The target is an ACB domain-containing protein from Pleosporales.

Target sequence: MPSAKFEEVYKKTREIKTGPSNDDLLNLYAYAKVAQGEDIEKAPKPGMMDFTGKAKRKRWQEVVDANTSQADAEKKYIELGESLIKTHLK

Starting antibody Fv, with each chain numbered sequentially: VH: EVQLVQSGAEVKKPGSSVKVSCKASGGSFSKYLTSWVRQAPGQGLEWMGGIVAGYNVENYAQKFQGRVTITADESTSTAYMELSSLRSEDTAVYYCARSNVKLGFRFDSWGQGTLVTVSS VL: NFMLTQPHSVSESPGKTVTISCTRSSGSIGKGSVYWYQQRPGSAPTTVIYRNNKRPSGVPDRFSGSIDSSSNSASLTISGLKTEDEADYYCQSYDDSLDSLVFGGGTKLTVL

Backbone model:
Amino acid sequence: MPSAKFEEVYKKTREIKTGPSNDDLLNLYAYAKVAQGEDIEKAPKPGMMDFTGKAKRKRWQEVVDANTSQADAEKKYIELGESLIKTHLK
Amino acid sequence: EVQLVQSGAEVKKPGSSVKVSCKASGGSFSKYLTSWVRQAPGQGLEWMGGIVAGYNVENYAQKFQGRVTITADESTSTAYMELSSLRSEDTAVYYCARSNVKLGFRFDSWGQGTLVTVSS
Amino acid sequence: NFMLTQPHSVSESPGKTVTISCTRSSGSIGKGSVYWYQQRPGSAPTTVIYRNNKRPSGVPDRFSGSIDSSSNSASLTISGLKTEDEADYYCQSYDDSLDSLVFGGGTKLTVL
């Protein structure tokens, strides 16, 4: 169950239009999925042409495989998200 | 125009592995799908798999799952295909081919092909 | 998985028109776009049709592609045949739900 701080940062990171690297965007996605308690085994698999979706799922699986807790994923999301907001959002 | 240049022909024994390289020049590498397609002597084209280097995401044809490994190195704009547990039936010309993922699976450019001969 | 079936060979005289079929074995031909490749002996394939009916730059307009949902097939039509058109022709398609990319068996075109 994500904190108010997570929800605030999550909302603001979605306002960033350009700037973050692909790696940062994948990490934000994966940390959010774990922080929100989403079950990767229940997520639909991306199609053959959906390379972005495949990359997202791969990073999500890596965060799950590292045994990242919801609390730790939330903390990592907030830390990365606040950094990206400071750098890329005016 | 991109050019795809592959490593040279190889002669291998059954049970061994082969690793073929495909270097791209003259364009972006990261966002393109690099596929491997083989053609046995007198036979048709067979897709083996591919990789999008910028996402580090690969797909494999079911027939080759477990025997093929496809990798990419963005710093050298090179894709690799390694096929293990070689058999005589794996004797073929191996092509790399590139497509812009926005245009679907149109293979815009093909490498020159690499002949791999598997014989005892 | 699915298969794409092509006639093994076709032949026709210069100046005439030939149609090469590509029939999908299961599921709809419309599930993925169809691509056509020309391969001359000793050379890598080249694209002559993409996304069912579009031509890359440099491919003559006498090459055309079409889809027929009722026969579950795609077709490559070459009009005004020239001897330089003598080659092997492959259709190719994919199906996202099957995570599958398939080439047809190939058609040898002879121009007599």

Every structure and outcome described here is a computed prediction rather than a measurement.

The first variant, VH V57→Y + VH N59→Q, ranks lower than the starting design, which remains the template. In CDR-H2, VH V57 rests against target K54 and A55, while VH N59 only grazes target M48 and K54. The variant cannot be placed reliably on the target. Tyrosine may be too bulky where valine meets the helix, though either mutation could be responsible.

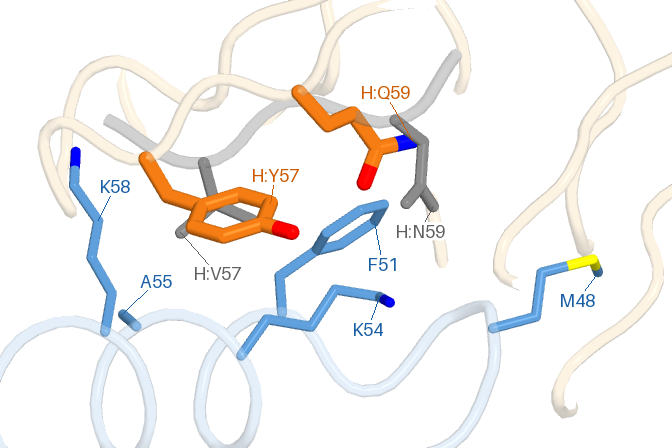
VH V57→Y + VH N59→Q near target M48, K54 and A55, with old side chains gray, new ones orange and target residues blue. The close-ups each come from a single predicted structure, whose polar contacts are dashed; some don't hold up in repeat predictions, and the text doesn't count them.

VH F105→Y + VL S100→F comes out about level, and the template is kept. In CDR-H3, VH Y105 preserves the phenylalanine's contacts with target M48 and M49, reaches target F51 and hydrogen-bonds to the M48 backbone. VL position 100, in CDR-L3, merely brushes target M48 with either side chain. The added contacts bring no evident benefit.

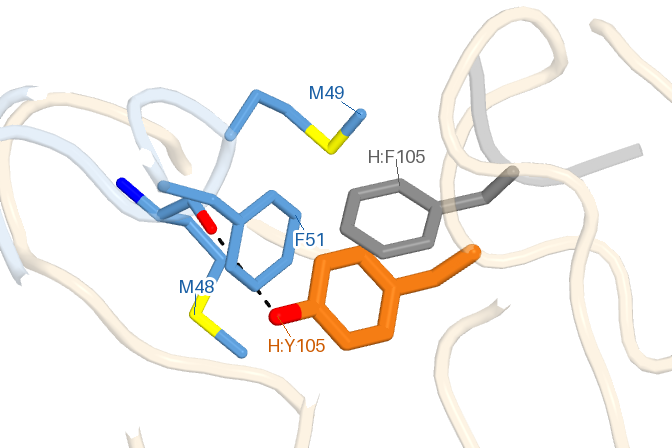
VH F105→Y beside target M48, M49 and F51.

With VH N56→D + VH F105→I, the ranking hardly moves and the template stands. VH D56 keeps a backbone hydrogen bond to target K58 and adds a salt bridge, but VH E58 loses its own bridge to that lysine. VH I105 touches target M49 but leaves M48, which VL Y94 now contacts. Gains and losses appear to cancel.

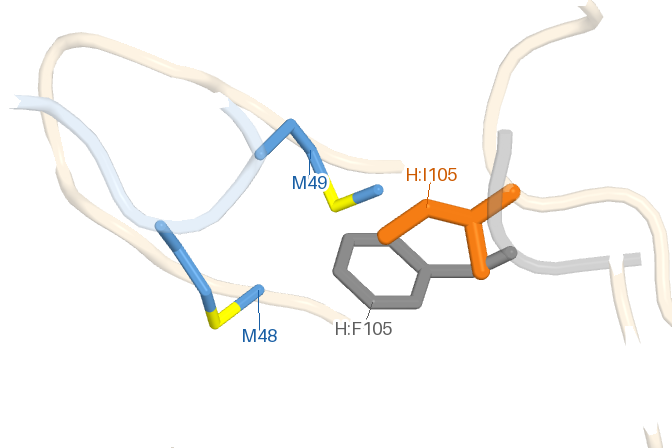
VH F105→I beside target M48 and M49.

VH L33→G + VL D96→Y comes out behind in the prediction. In the template, VH L33 in CDR-H1 lies against target F51, and VL D96 in CDR-L3 hydrogen-bonds to the backbone of target M48 and M49. The variant has no dependable pose. Glycine removes nonpolar surface and tyrosine replaces a carboxylate well suited to backbone amides, so both are plausible costs.

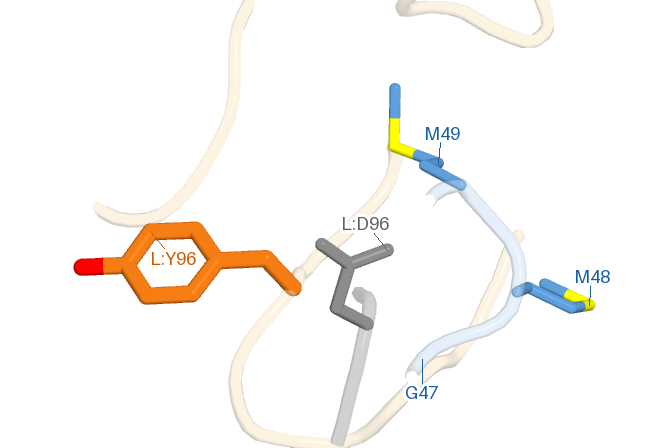
VL D96→Y at target G47, M48 and M49.

VH N59→F + VH G104→D ranks higher and becomes the template. Where the asparagine scarcely reached the target, VH F59 settles against M48, F51 and K54. An aromatic ring suits this surface of methionine, phenylalanine and the hydrocarbon stem of lysine. VH position 104 only skims target M49 before and after, so the ring is the likelier contributor, although the pair does not isolate it.

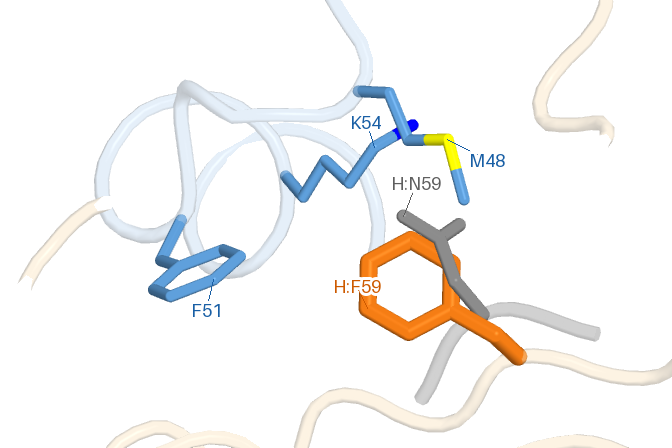
VH N59→F among target M48, F51 and K54.

Against this template, VH L103→E + VH F105→W ranks lower. In CDR-H3, VH E103 retains the leucine's contact with target F51 and adds M49 and D50, bringing its negative charge near that aspartate. VH W105 hydrogen-bonds to the target M48 backbone but loses M49, and VH F59 parts from target M48. Charge repulsion or crowding by the larger ring could account for the drop.

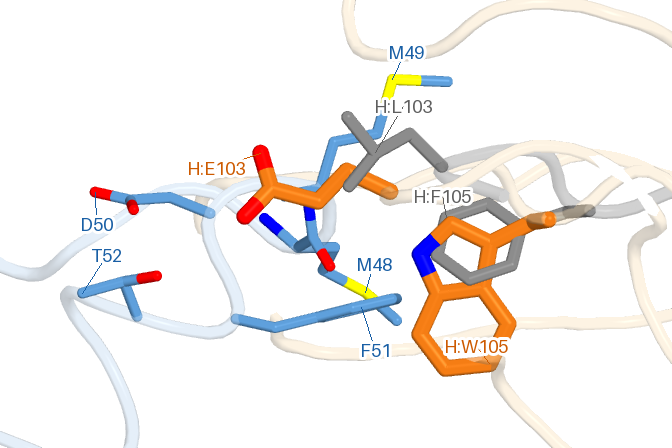
VH L103→E + VH F105→W along target M48 to T52.

The prediction puts VH F105→L + VL D99→Y behind the template. VH L105 still meets target M48 and M49 but no longer reaches F51. In CDR-L3, VL Y99 trades the aspartate's salt bridge with target K54 for contact with M48 and a hydrogen bond to the P46 backbone. These seem not to repay the lost charge pair and aromatic contact.

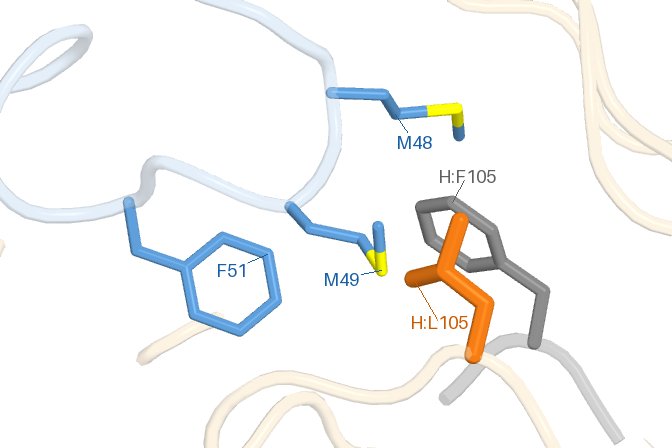
VH F105→L beside target M48, M49 and F51.

VH V52→M + VH V57→Y ranks far lower. The template's two CDR-H2 valines sit against the target helix, VH V52 at F51 and VH V57 at K54 and A55. No trustworthy pose emerges with the larger residues. This is also true of the earlier variant carrying VH Y57, which suggests that space here is limited.

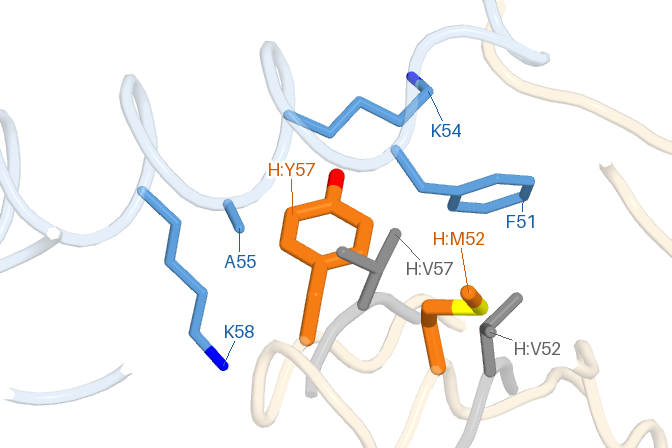
VH V52→M + VH V57→Y near target F51, K54 and A55.

VH Y55→L + VH L103→E comes out ahead, and both mutations pass into the template. In CDR-H2, VH L55 contacts target F51 and A55, where tyrosine met F51 and T52. VH E103 stays against target F51 and gains hydrogen bonds to the F51 and T52 backbone and the T52 side chain, despite the nearby charge of target D50. Carboxylates are good partners for exposed amides at the start of a helix. Since the same glutamate ranks lower alongside VH W105, the accompanying mutation appears to matter.

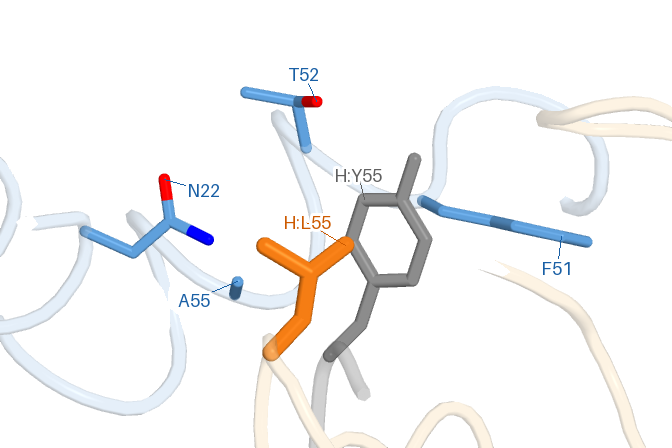
VH Y55→L near target F51, T52 and A55.

VH V57→W + VL Y94→I falls far behind in the prediction. In the template, VH V57 touches target K54, and VL Y94 in CDR-L3 lies against target M49. The variant's placement is too uncertain to assign contacts. The result again fits a cramped site at VH position 57, though losing the VL ring may also count.

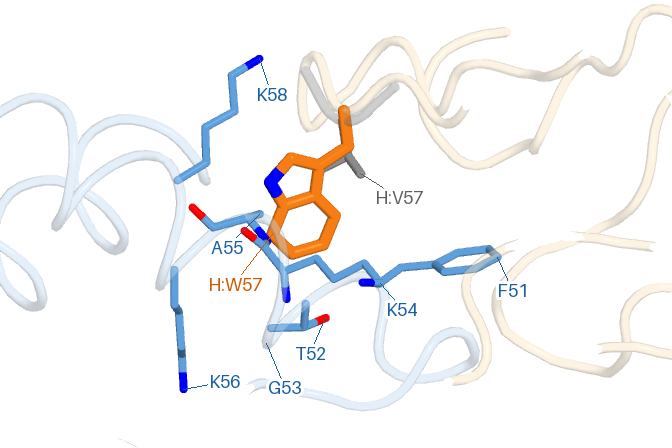
VH V57→W near target K54 and A55, with the variant laid onto the template's pose.

VH F59→S + VH F105→R roughly ties with the template and is not carried forward. The pose shifts. VH S59 remains against target F51 and K54, and exchanges packing with M48 for a hydrogen bond to its backbone. VH R105 keeps target M49 but loses M48 and F51. New contacts, including framework VH W47 with target M49, may compensate for the missing rings.

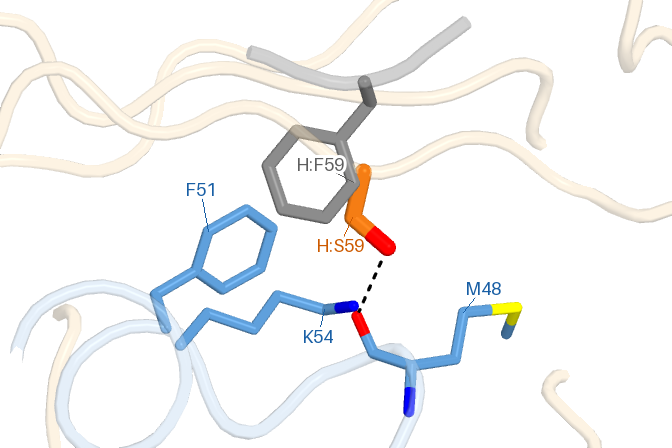
VH F59→S among target M48, F51 and K54.

VH N56→Y + VL G32→N ranks higher and takes over as the template. VH Y56 preserves the backbone hydrogen bond to target K58 and extends to target D23 and L26, a helical patch the asparagine did not reach. VL position 32, in CDR-L1, makes no consistent contact in either form. The gain therefore probably reflects the surface covered by the tyrosine ring, although that mutation is not tested alone.

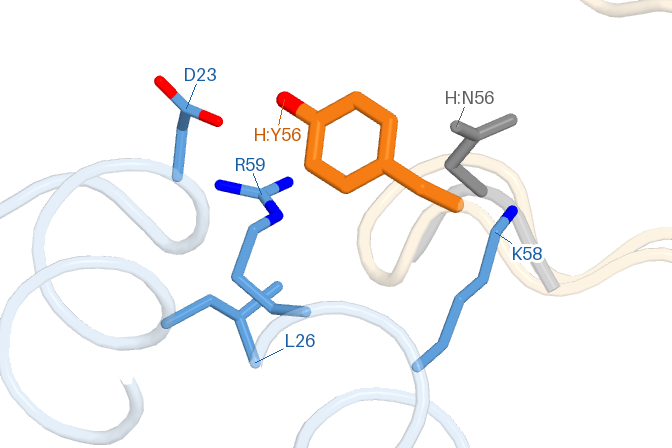
VH N56→Y near target D23, L26 and K58.

For VH Y56→N + VH F59→N, the ranking is far lower. Both positions return to their starting asparagines. VH N56 keeps its backbone bond to target K58 but gives up D23 and L26, while VH N59 holds target F51 but loses M48 and K54. The salt bridge from VH E58 to target K58 reappears, apparently a poor substitute for the lost packing.

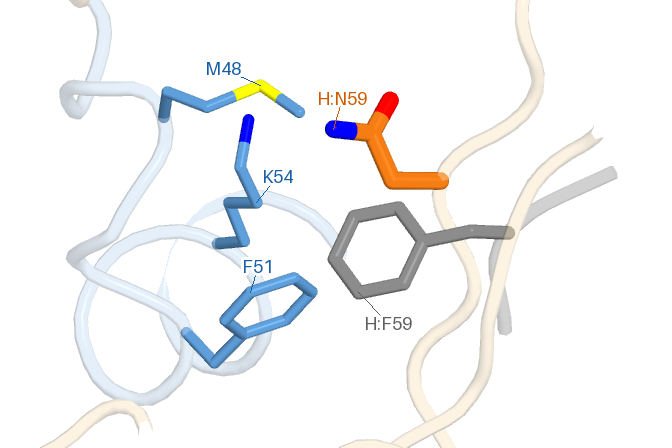
VH F59→N among target M48, F51 and K54.

VH D104→Y + VL D99→Q comes out far behind the template. VH Y104 rests against target F51, which the aspartate only grazed. VL Q99 hydrogen-bonds to target K54 and the P46 backbone, but lacks the aspartate's salt bridge to K54 and its contact with M48. Losing that charge pair is a plausible cause, and VH Y56 also slips off target L26.

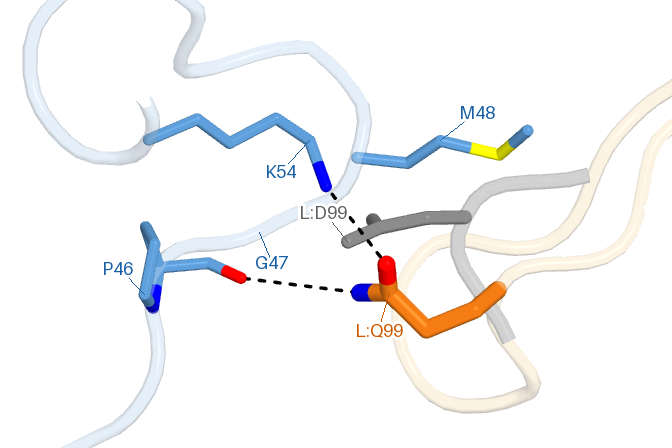
VL D99→Q near target P46, M48 and K54, with the template laid onto the variant's pose.

VH L55→V + VL D99→N ranks far lower. The shorter VH V55 keeps target A55 but falls short of F51. VL N99, much like aspartate in shape but neutral, offers target K54 a hydrogen bond in place of a salt bridge. It also loses contact with target M48, as do VH W47 and VL L101. Both the missing charge and the thinner packing may contribute.

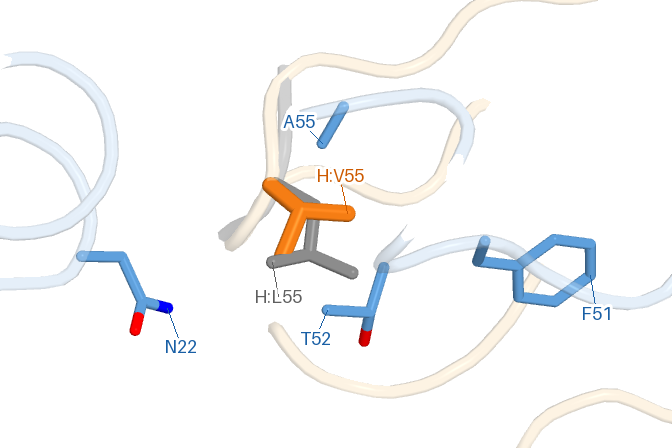
VH L55→V near target F51, T52 and A55.

The best design overall carries VH Y55→L + VH N56→Y + VH N59→F + VH L103→E + VH G104→D + VL G32→N. It ranks far higher than the starting design, and its interface is predicted with moderate confidence.

Its sequence: VH: EVQLVQSGAEVKKPGSSVKVSCKASGGSFSKYLTSWVRQAPGQGLEWMGGIVAGLYVEFYAQKFQGRVTITADESTSTAYMELSSLRSEDTAVYYCARSNVKEDFRFDSWGQGTLVTVSS VL: NFMLTQPHSVSESPGKTVTISCTRSSGSIGKNSVYWYQQRPGSAPTTVIYRNNKRPSGVPDRFSGSIDSSSNSASLTISGLKTEDEADYYCQSYDDSLDSLVFGGGTKLTVL

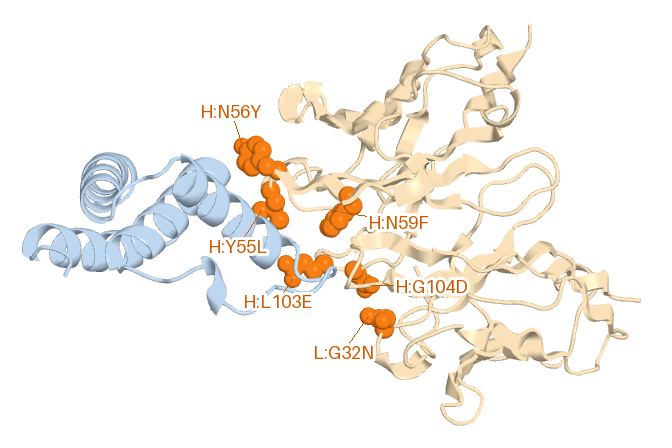
The whole final complex, with the target pale blue, the binder pale orange and side chains that differ from the start as orange spheres.

The predictions favor a binder that surrounds target M48, M49 and F51 with nonpolar and aromatic side chains. VH W47, VL Y94 and VL L101 meet the methionine loop, VH L33, V52 and L55 meet target F51, and VH F59 and F105 span both. VH position 105 tolerates several residues, though no variant replacing its phenylalanine comes out ahead, and serine at VH position 59 holds level in a shifted pose. A tyrosine at VH position 56 extends the interface to target D23 and L26.

Around this core, the favored design uses carboxylates: VL D99 for target K54, VL D96 for the target M48 backbone, and VH E103 for target T52 and the adjoining backbone. The salt bridge from VH E58 to target K58 seems dispensable. Because the mutations come in pairs, the firmest warnings are those that recur: the predictions disfavor every variant that puts a large aromatic residue in place of compact VH V57, and every variant that removes the negative charge of VL D99.